# Side-chain replacements in a minibinder against a KTSC domain-containing protein

The target is a KTSC domain-containing protein from Pseudomonadota.

Target sequence: MEREPVTSSNIVSVGYELTSETLEIEFKTTGVYQYLNVPQFIWERFMMADSVGKFFNAEIKNSYPCTKV

Starting binder sequence: HLSPEERRRREYRRKARILAKQSLRFVKFFLRVAERGEQSAAEGVARFQAQRQELARKLAAIGAEPEEDPEVDAIRAQIQELFRRLLALRNQ

Structure prediction before any mutation:
Amino acid sequence: MEREPVTSSNIVSVGYELTSETLEIEFKTTGVYQYLNVPQFIWERFMMADSVGKFFNAEIKNSYPCTKV
Amino acid sequence: HLSPEERRRREYRRKARILAKQSLRFVKFFLRVAERGEQSAAEGVARFQAQRQELARKLAAIGAEPEEDPEVDAIRAQIQELFRRLLALRNQ
């Protein structure tokens, strides 16, 4: 999955695949995780967030199942 | 230590760069999904134009005089080229 770099204390890059509704996040210390069943509007809000890390913790971390890749 | 005006100018420079990079990610995403037939180009144009309006509001809210920035200008040129391609797909 193609990822774009972001400025964050903990997140290195993020990517989204529309057809599988999968959000992929590269963390600085824990590796790469895929978050499943993430609707496009959440991805769009993520791209617009003032803080990528705060958005992740508030809206994604506990809201979607994930798997380490 | 910094005056309020100096704080606003620093924040403008920082925010302008961040928002330009966010806009580039937006237009790249919408062009990619339109080219693959996964979402219409018309929807992509509407969503990107709404994002551009929100960007302008965020920068204006800082209350600093707009500053020229070669890094931002280069990103905006990339955005313009990709948006032109998205418009072309909508008009097909």

All structures and binding outcomes here are computed predictions, not measurements.

## Variant 1: F29->R and Q51->H

With F29->R and Q51->H in the binder, predicted binding falls far behind that of the starting design. F29, on helix 1, originally rests against target Y16, Q40 and W43, while Q51, on helix 2, only grazes target M48. The variant cannot be placed reliably. A charge in that aromatic patch is a plausible cause, though neither replacement is tested alone.

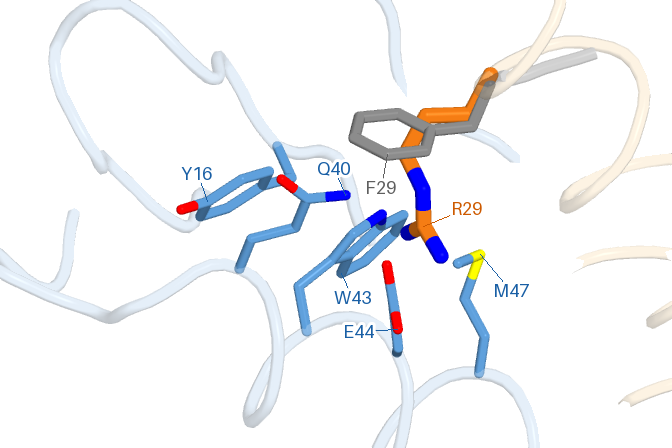
F29->R overlaid on the earlier pose, with the old side chain gray, the new one orange, and target Y16, Q40, W43, E44 and M47 blue. These views use one predicted model apiece and draw its polar contacts as dashes; the text goes by what most predictions agree on, which may be fewer bonds.

## Variant 2: F26->M

F26->M produces tighter predicted binding and is carried forward. On helix 1, the phenylalanine touches target E44, M47 and M48; methionine keeps only E44 and M47. The contacts alone do not explain the gain, but a flexible nonpolar chain may fit more comfortably than a rigid ring.

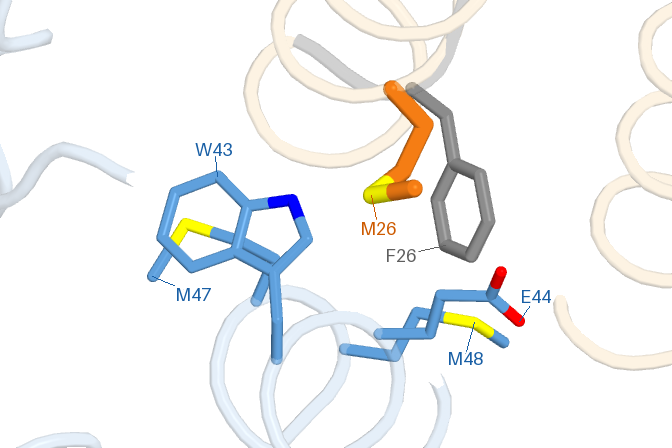
F26->M beside target W43, E44, M47 and M48.

## Variant 3: R25->E and R47->L

R25->E with R47->L amounts to a large predicted setback. In the best design so far, R25 on helix 1 lies against target E4, V6 and M47, and R47 on helix 2 forms a salt bridge with target E44. No dependable pose emerges afterward, perhaps because one replacement puts an acid near E4 while the other removes the charge paired with E44.

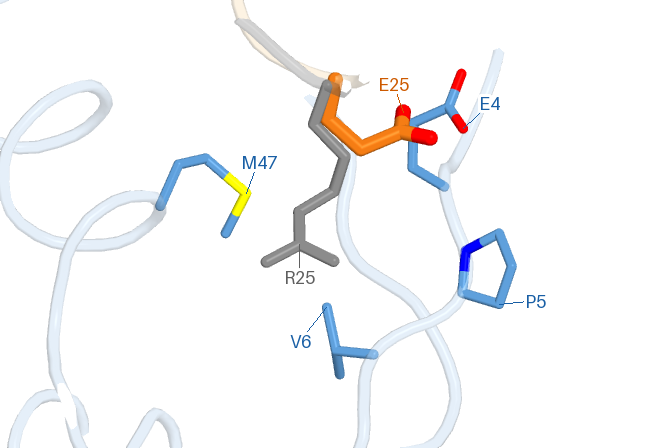
R25->E overlaid on the earlier pose, near target E4, P5, V6 and M47.

## Variant 4: Q22->L

For modeled binding, Q22->L is harmful. Q22, on helix 1, touches target M48 and hydrogen-bonds to the backbone of target A49. Leucine preserves the packing, but its side chain cannot hydrogen-bond, which probably contributes to the decline.

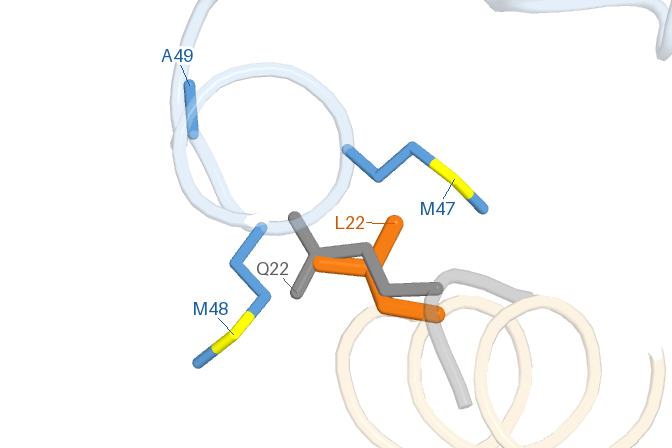
Q22->L beside target M47, M48 and A49.

## Variant 5: F29->Q

With F29->Q, binding is expected to drop sharply relative to the best design so far. The ring that meets target Y16, Q40 and W43 is gone, and the binder's placement becomes uncertain. A polar amide appears to be a poor substitute for a broad aromatic face.

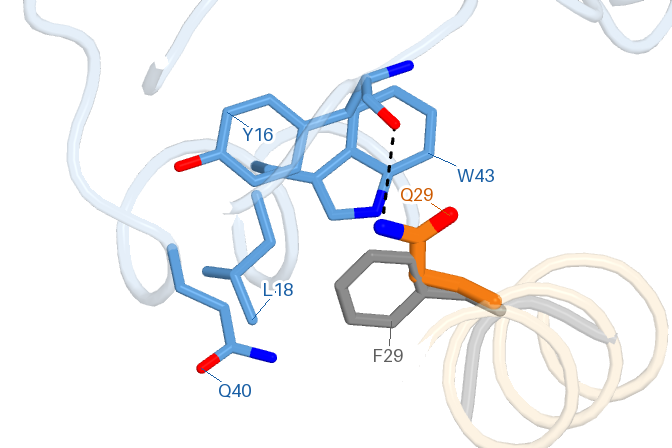
F29->Q with target Y16, L18, Q40 and W43.

## Variant 6: F29->Y and K58->R

Judged against the best design so far, F29->Y with K58->R gives a predicted hold that is about as firm, and neither is kept. Tyrosine retains the contacts with target Y16, Q40 and W43 and adds a hydrogen bond to Q40. On helix 2, arginine repeats lysine's hydrogen bond to the target M48 backbone and salt bridge with target D50. Conserved chemistry likely explains the tie.

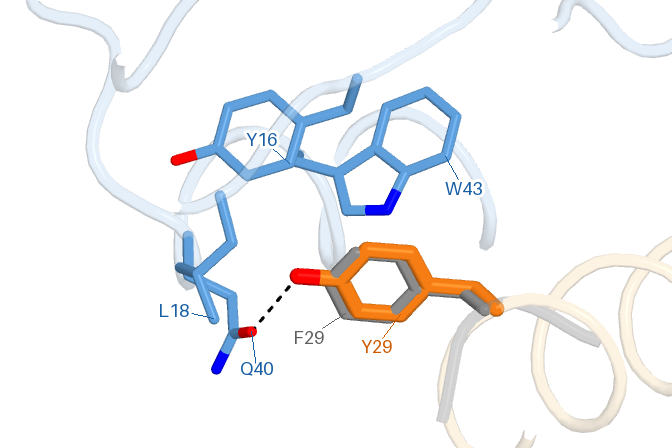
F29->Y with target Y16, L18, Q40 and W43.

## Variant 7: F30->Y

Predicted binding by the F30->Y variant surpasses that of the best design so far, so it takes over. F30, on helix 1, only brushes target Q40 and E44, whereas tyrosine hydrogen-bonds to E44. Binder Q51 loses its own bond to E44, suggesting that the new hydroxyl is the better partner for this carboxylate.

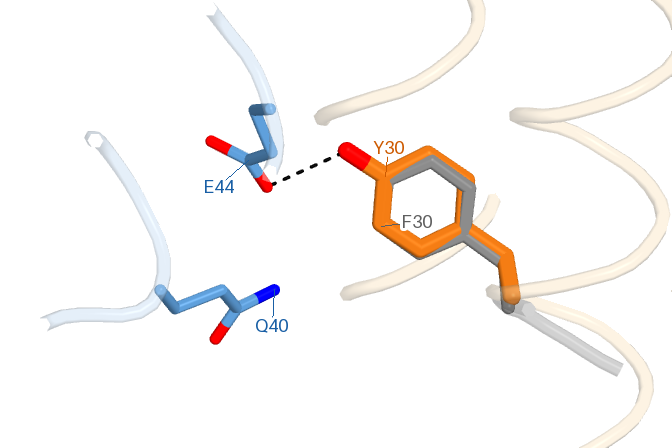
F30->Y beside target Q40 and E44.

## Variant 8: K15->R and R47->E

Together, K15->R and R47->E produce much weaker predicted binding. Position 15, on helix 1, keeps its salt bridge with target D50. Position 47 trades its bridge with target E44 for a close approach of like charges. That repulsion is the likelier cause, despite a new contact between binder M26 and target M48.

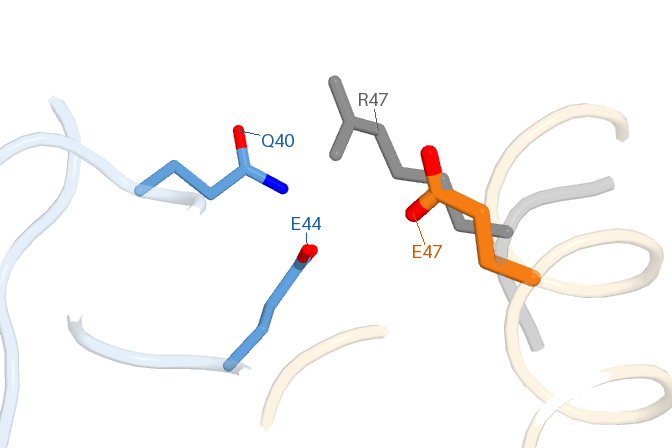
R47->E beside target Q40 and E44.

## Variant 9: R47->A

The prediction for R47->A is a setback. Alanine loses the salt bridge with target E44 and makes no lasting contact. Binder M26 shifts from target E44 to M48, while binder K28 and F29 gain packing against target E4 and M47, respectively. These adjustments apparently cannot make up for the arginine.

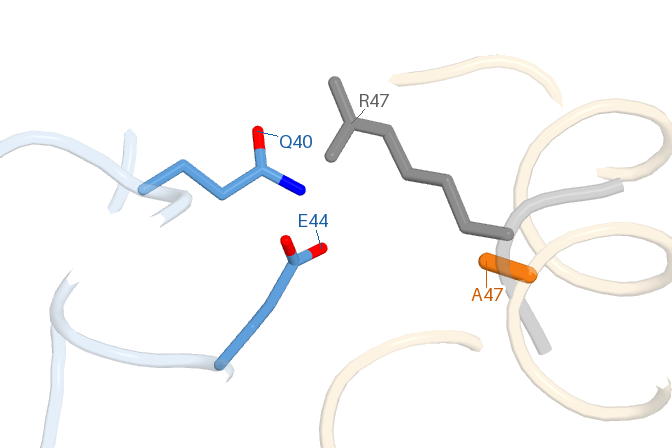
R47->A beside target Q40 and E44.

## Variant 10: F29->L and E54->D

Combining F29->L and E54->D is very harmful to predicted binding. Beforehand, F29 meets target Y16, Q40 and W43, and E54 on helix 2 leans on target M48. The variant has no trustworthy pose. Both side chains shrink, so lost packing at either could be responsible.

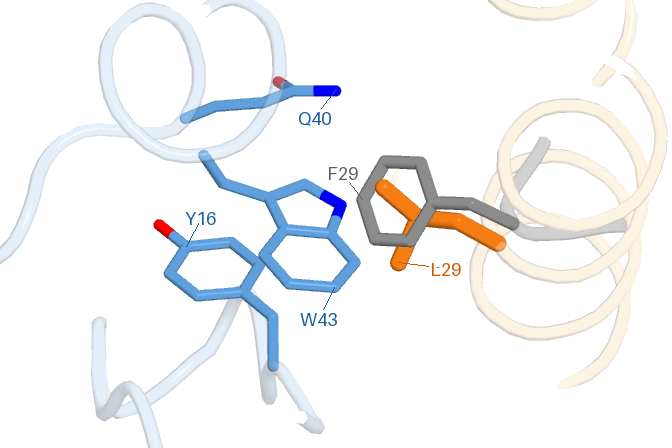
F29->L with target Y16, Q40 and W43.

## Variant 11: E54->I

With E54->I, binding is expected to stay roughly level, and the replacement is not kept. Isoleucine touches target M48 as glutamate does, suggesting that this contact does not depend on charge.

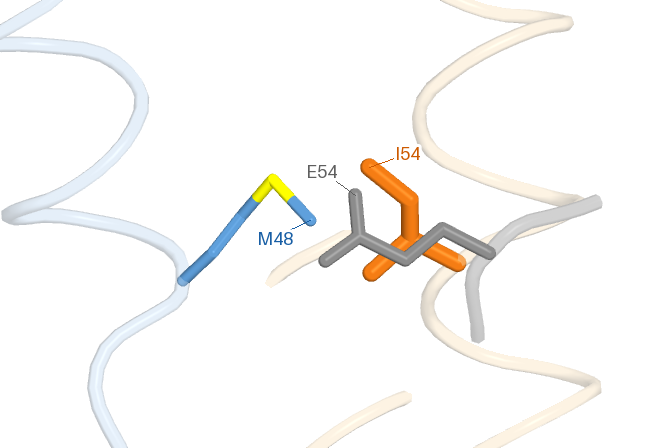
E54->I beside target M48.

## Variant 12: E38->Q and Q51->F

With E38->Q and Q51->F, the modeled hold on the target is firmer, and both are carried forward. In the binder's loop, Q38 stays against target T19 and adds a hydrogen bond to target E17, which also gains a salt bridge from binder R36. F51 extends its position's packing from target M48 to M47 as well.

Elsewhere, binder M26 and R47 reach target W43 and Q40, respectively, while binder Q22 lets go of target M48 and A49. Removing a negative charge near E17 and covering the methionines could each help.

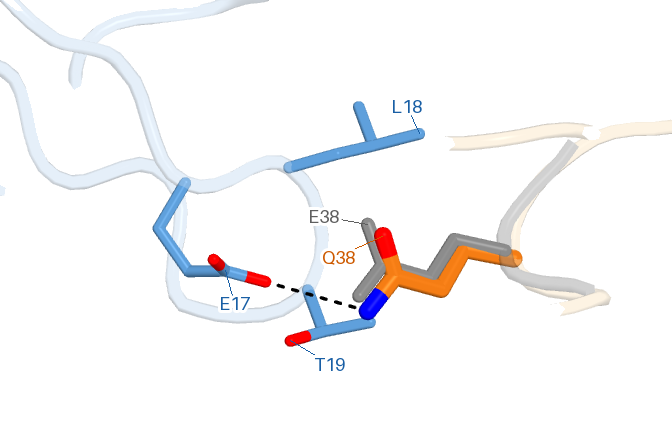
E38->Q beside target E17, L18 and T19.

## Variant 13: E54->W

Predicted binding by the E54->W variant trails the best design so far by a wide margin. Tryptophan still touches target M48, and binder Q22 recovers its earlier contacts, but binder M26, Q39 and R47 lose their packing against target W43, L18 and Q40, respectively. The bulky ring may nudge the binder out of position.

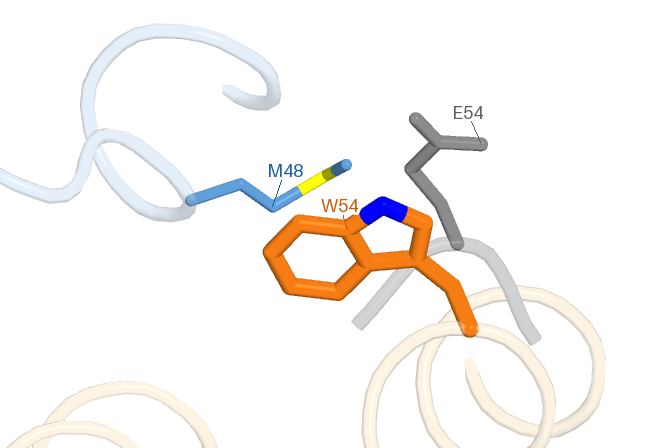
E54->W beside target M48.

## Variant 14: F29->L

On its own, F29->L produces far weaker predicted binding. Phenylalanine at this stage spans target Y16 and W43, but leucine reaches only Y16. Binder Q38 also switches from packing to hydrogen bonding with target T19. Being nonpolar seems insufficient at position 29 without a ring's reach.

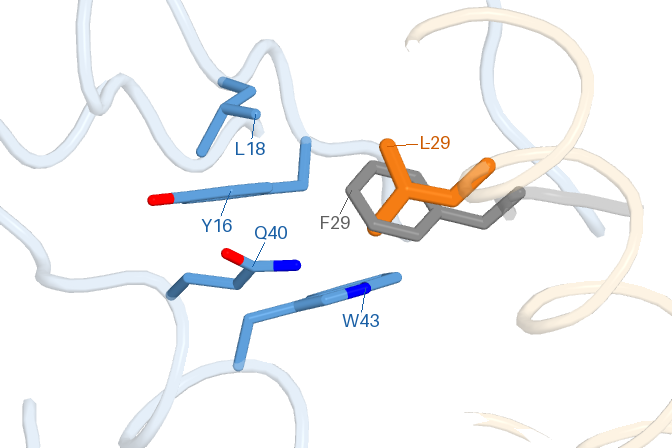
F29->L with target Y16, L18, Q40 and W43.

## Variant 15: Q22->N and R47->P

Q22->N with R47->P comes out as a predicted setback. Asparagine keeps the contact with target M47 and adds hydrogen bonds to the M47 and A49 backbone. Proline gives up arginine's contacts with target Q40 and E44 and may distort helix 2, making it the likelier culprit. Among other shifts, binder F51 loses target M47.

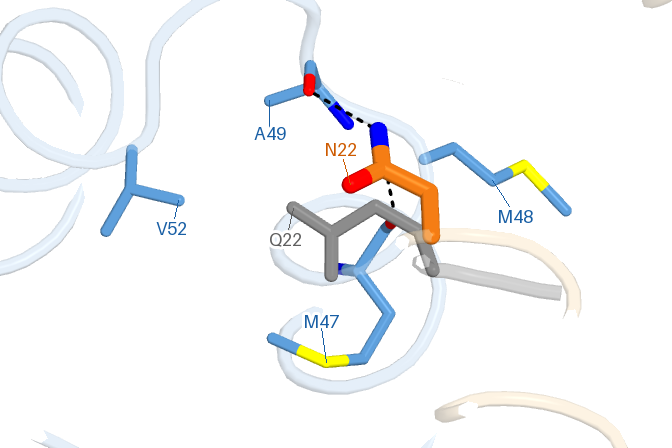
Q22->N beside target M47, M48, A49 and V52.

## Variant 16: R25->I and F29->W

For predicted binding, R25->I with F29->W is highly beneficial, and both are kept. Isoleucine forfeits arginine's salt bridge with target E4 and hydrogen bond to the target P5 backbone, but still touches E4 and M47 and adds W43. Tryptophan retains target Y16 and W43, reaches L18 and Q40, and hydrogen-bonds to the Y16 backbone.

Binder I18 and L19 now meet target D50, and binder Q22 bonds to target A49 again. Binder V33 loses target L18, and the polar links to target E17 disappear. Broader nonpolar coverage plausibly outweighs the losses, though neither replacement can be credited alone.

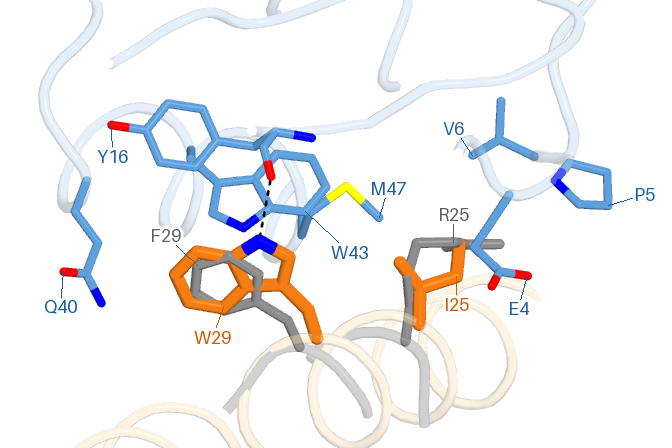
R25->I and F29->W among target E4, P5, V6, Y16, Q40, W43 and M47.

## Variant 17: Q22->L and K28->N

With Q22->L and K28->N, binding is expected to decrease. Leucine stays against target M47 but loses glutamine's hydrogen bonds to the M47 and A49 backbone. On helix 1, N28 drops lysine's salt bridge with target E4, and binder I25 slips off target W43. Either polar loss could contribute.

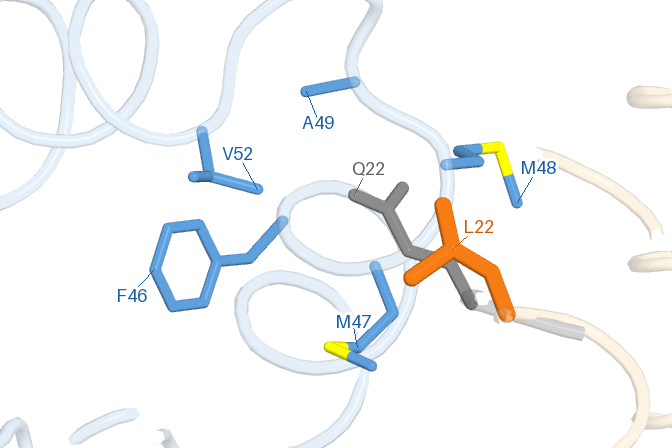
Q22->L beside target F46, M47, M48, A49 and V52.

## The resulting design

Variant 16 is the best overall, with far better predicted binding than the start. It carries R25->I, F26->M, F29->W, F30->Y, E38->Q and Q51->F.

Final binder sequence: HLSPEERRRREYRRKARILAKQSLIMVKWYLRVAERGQQSAAEGVARFQAFRQELARKLAAIGAEPEEDPEVDAIRAQIQELFRRLLALRNQ

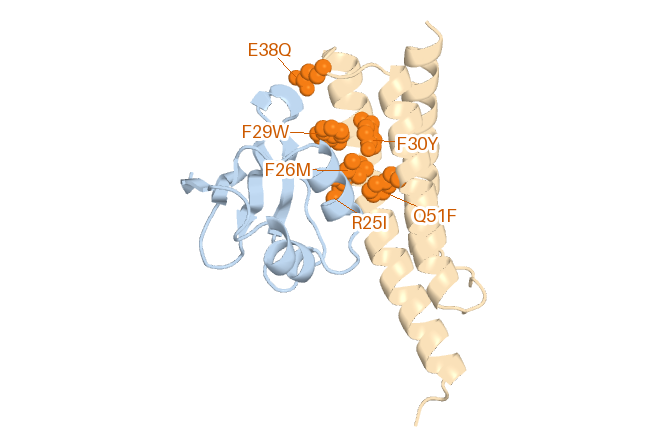
The final complex, with the target pale blue, the binder pale orange and side chains that differ from the start as orange spheres.

## What this target wants from a binder

The predictions favor an aromatic ring at binder position 29, spanning target Y16 and W43, with tryptophan alongside I25 the best combination tried. They also favor nonpolar cover for target W43, M47 and M48, supplied by binder I25, M26 and F51, although F51 is tested only together with Q38.

Around that core, they favor matched polar partners: binder Y30 and a positive R47 for target E44, and binder Q22 for the target backbone at M47 and A49. Binder K15 and K28 pair with target D50 and E4, but their individual value is untested.

The predictions argue against nonaromatic residues at binder position 29, leucine at 22, removing or reversing the charge at 47, and tryptophan at 54, where the smaller glutamate or isoleucine is tolerated.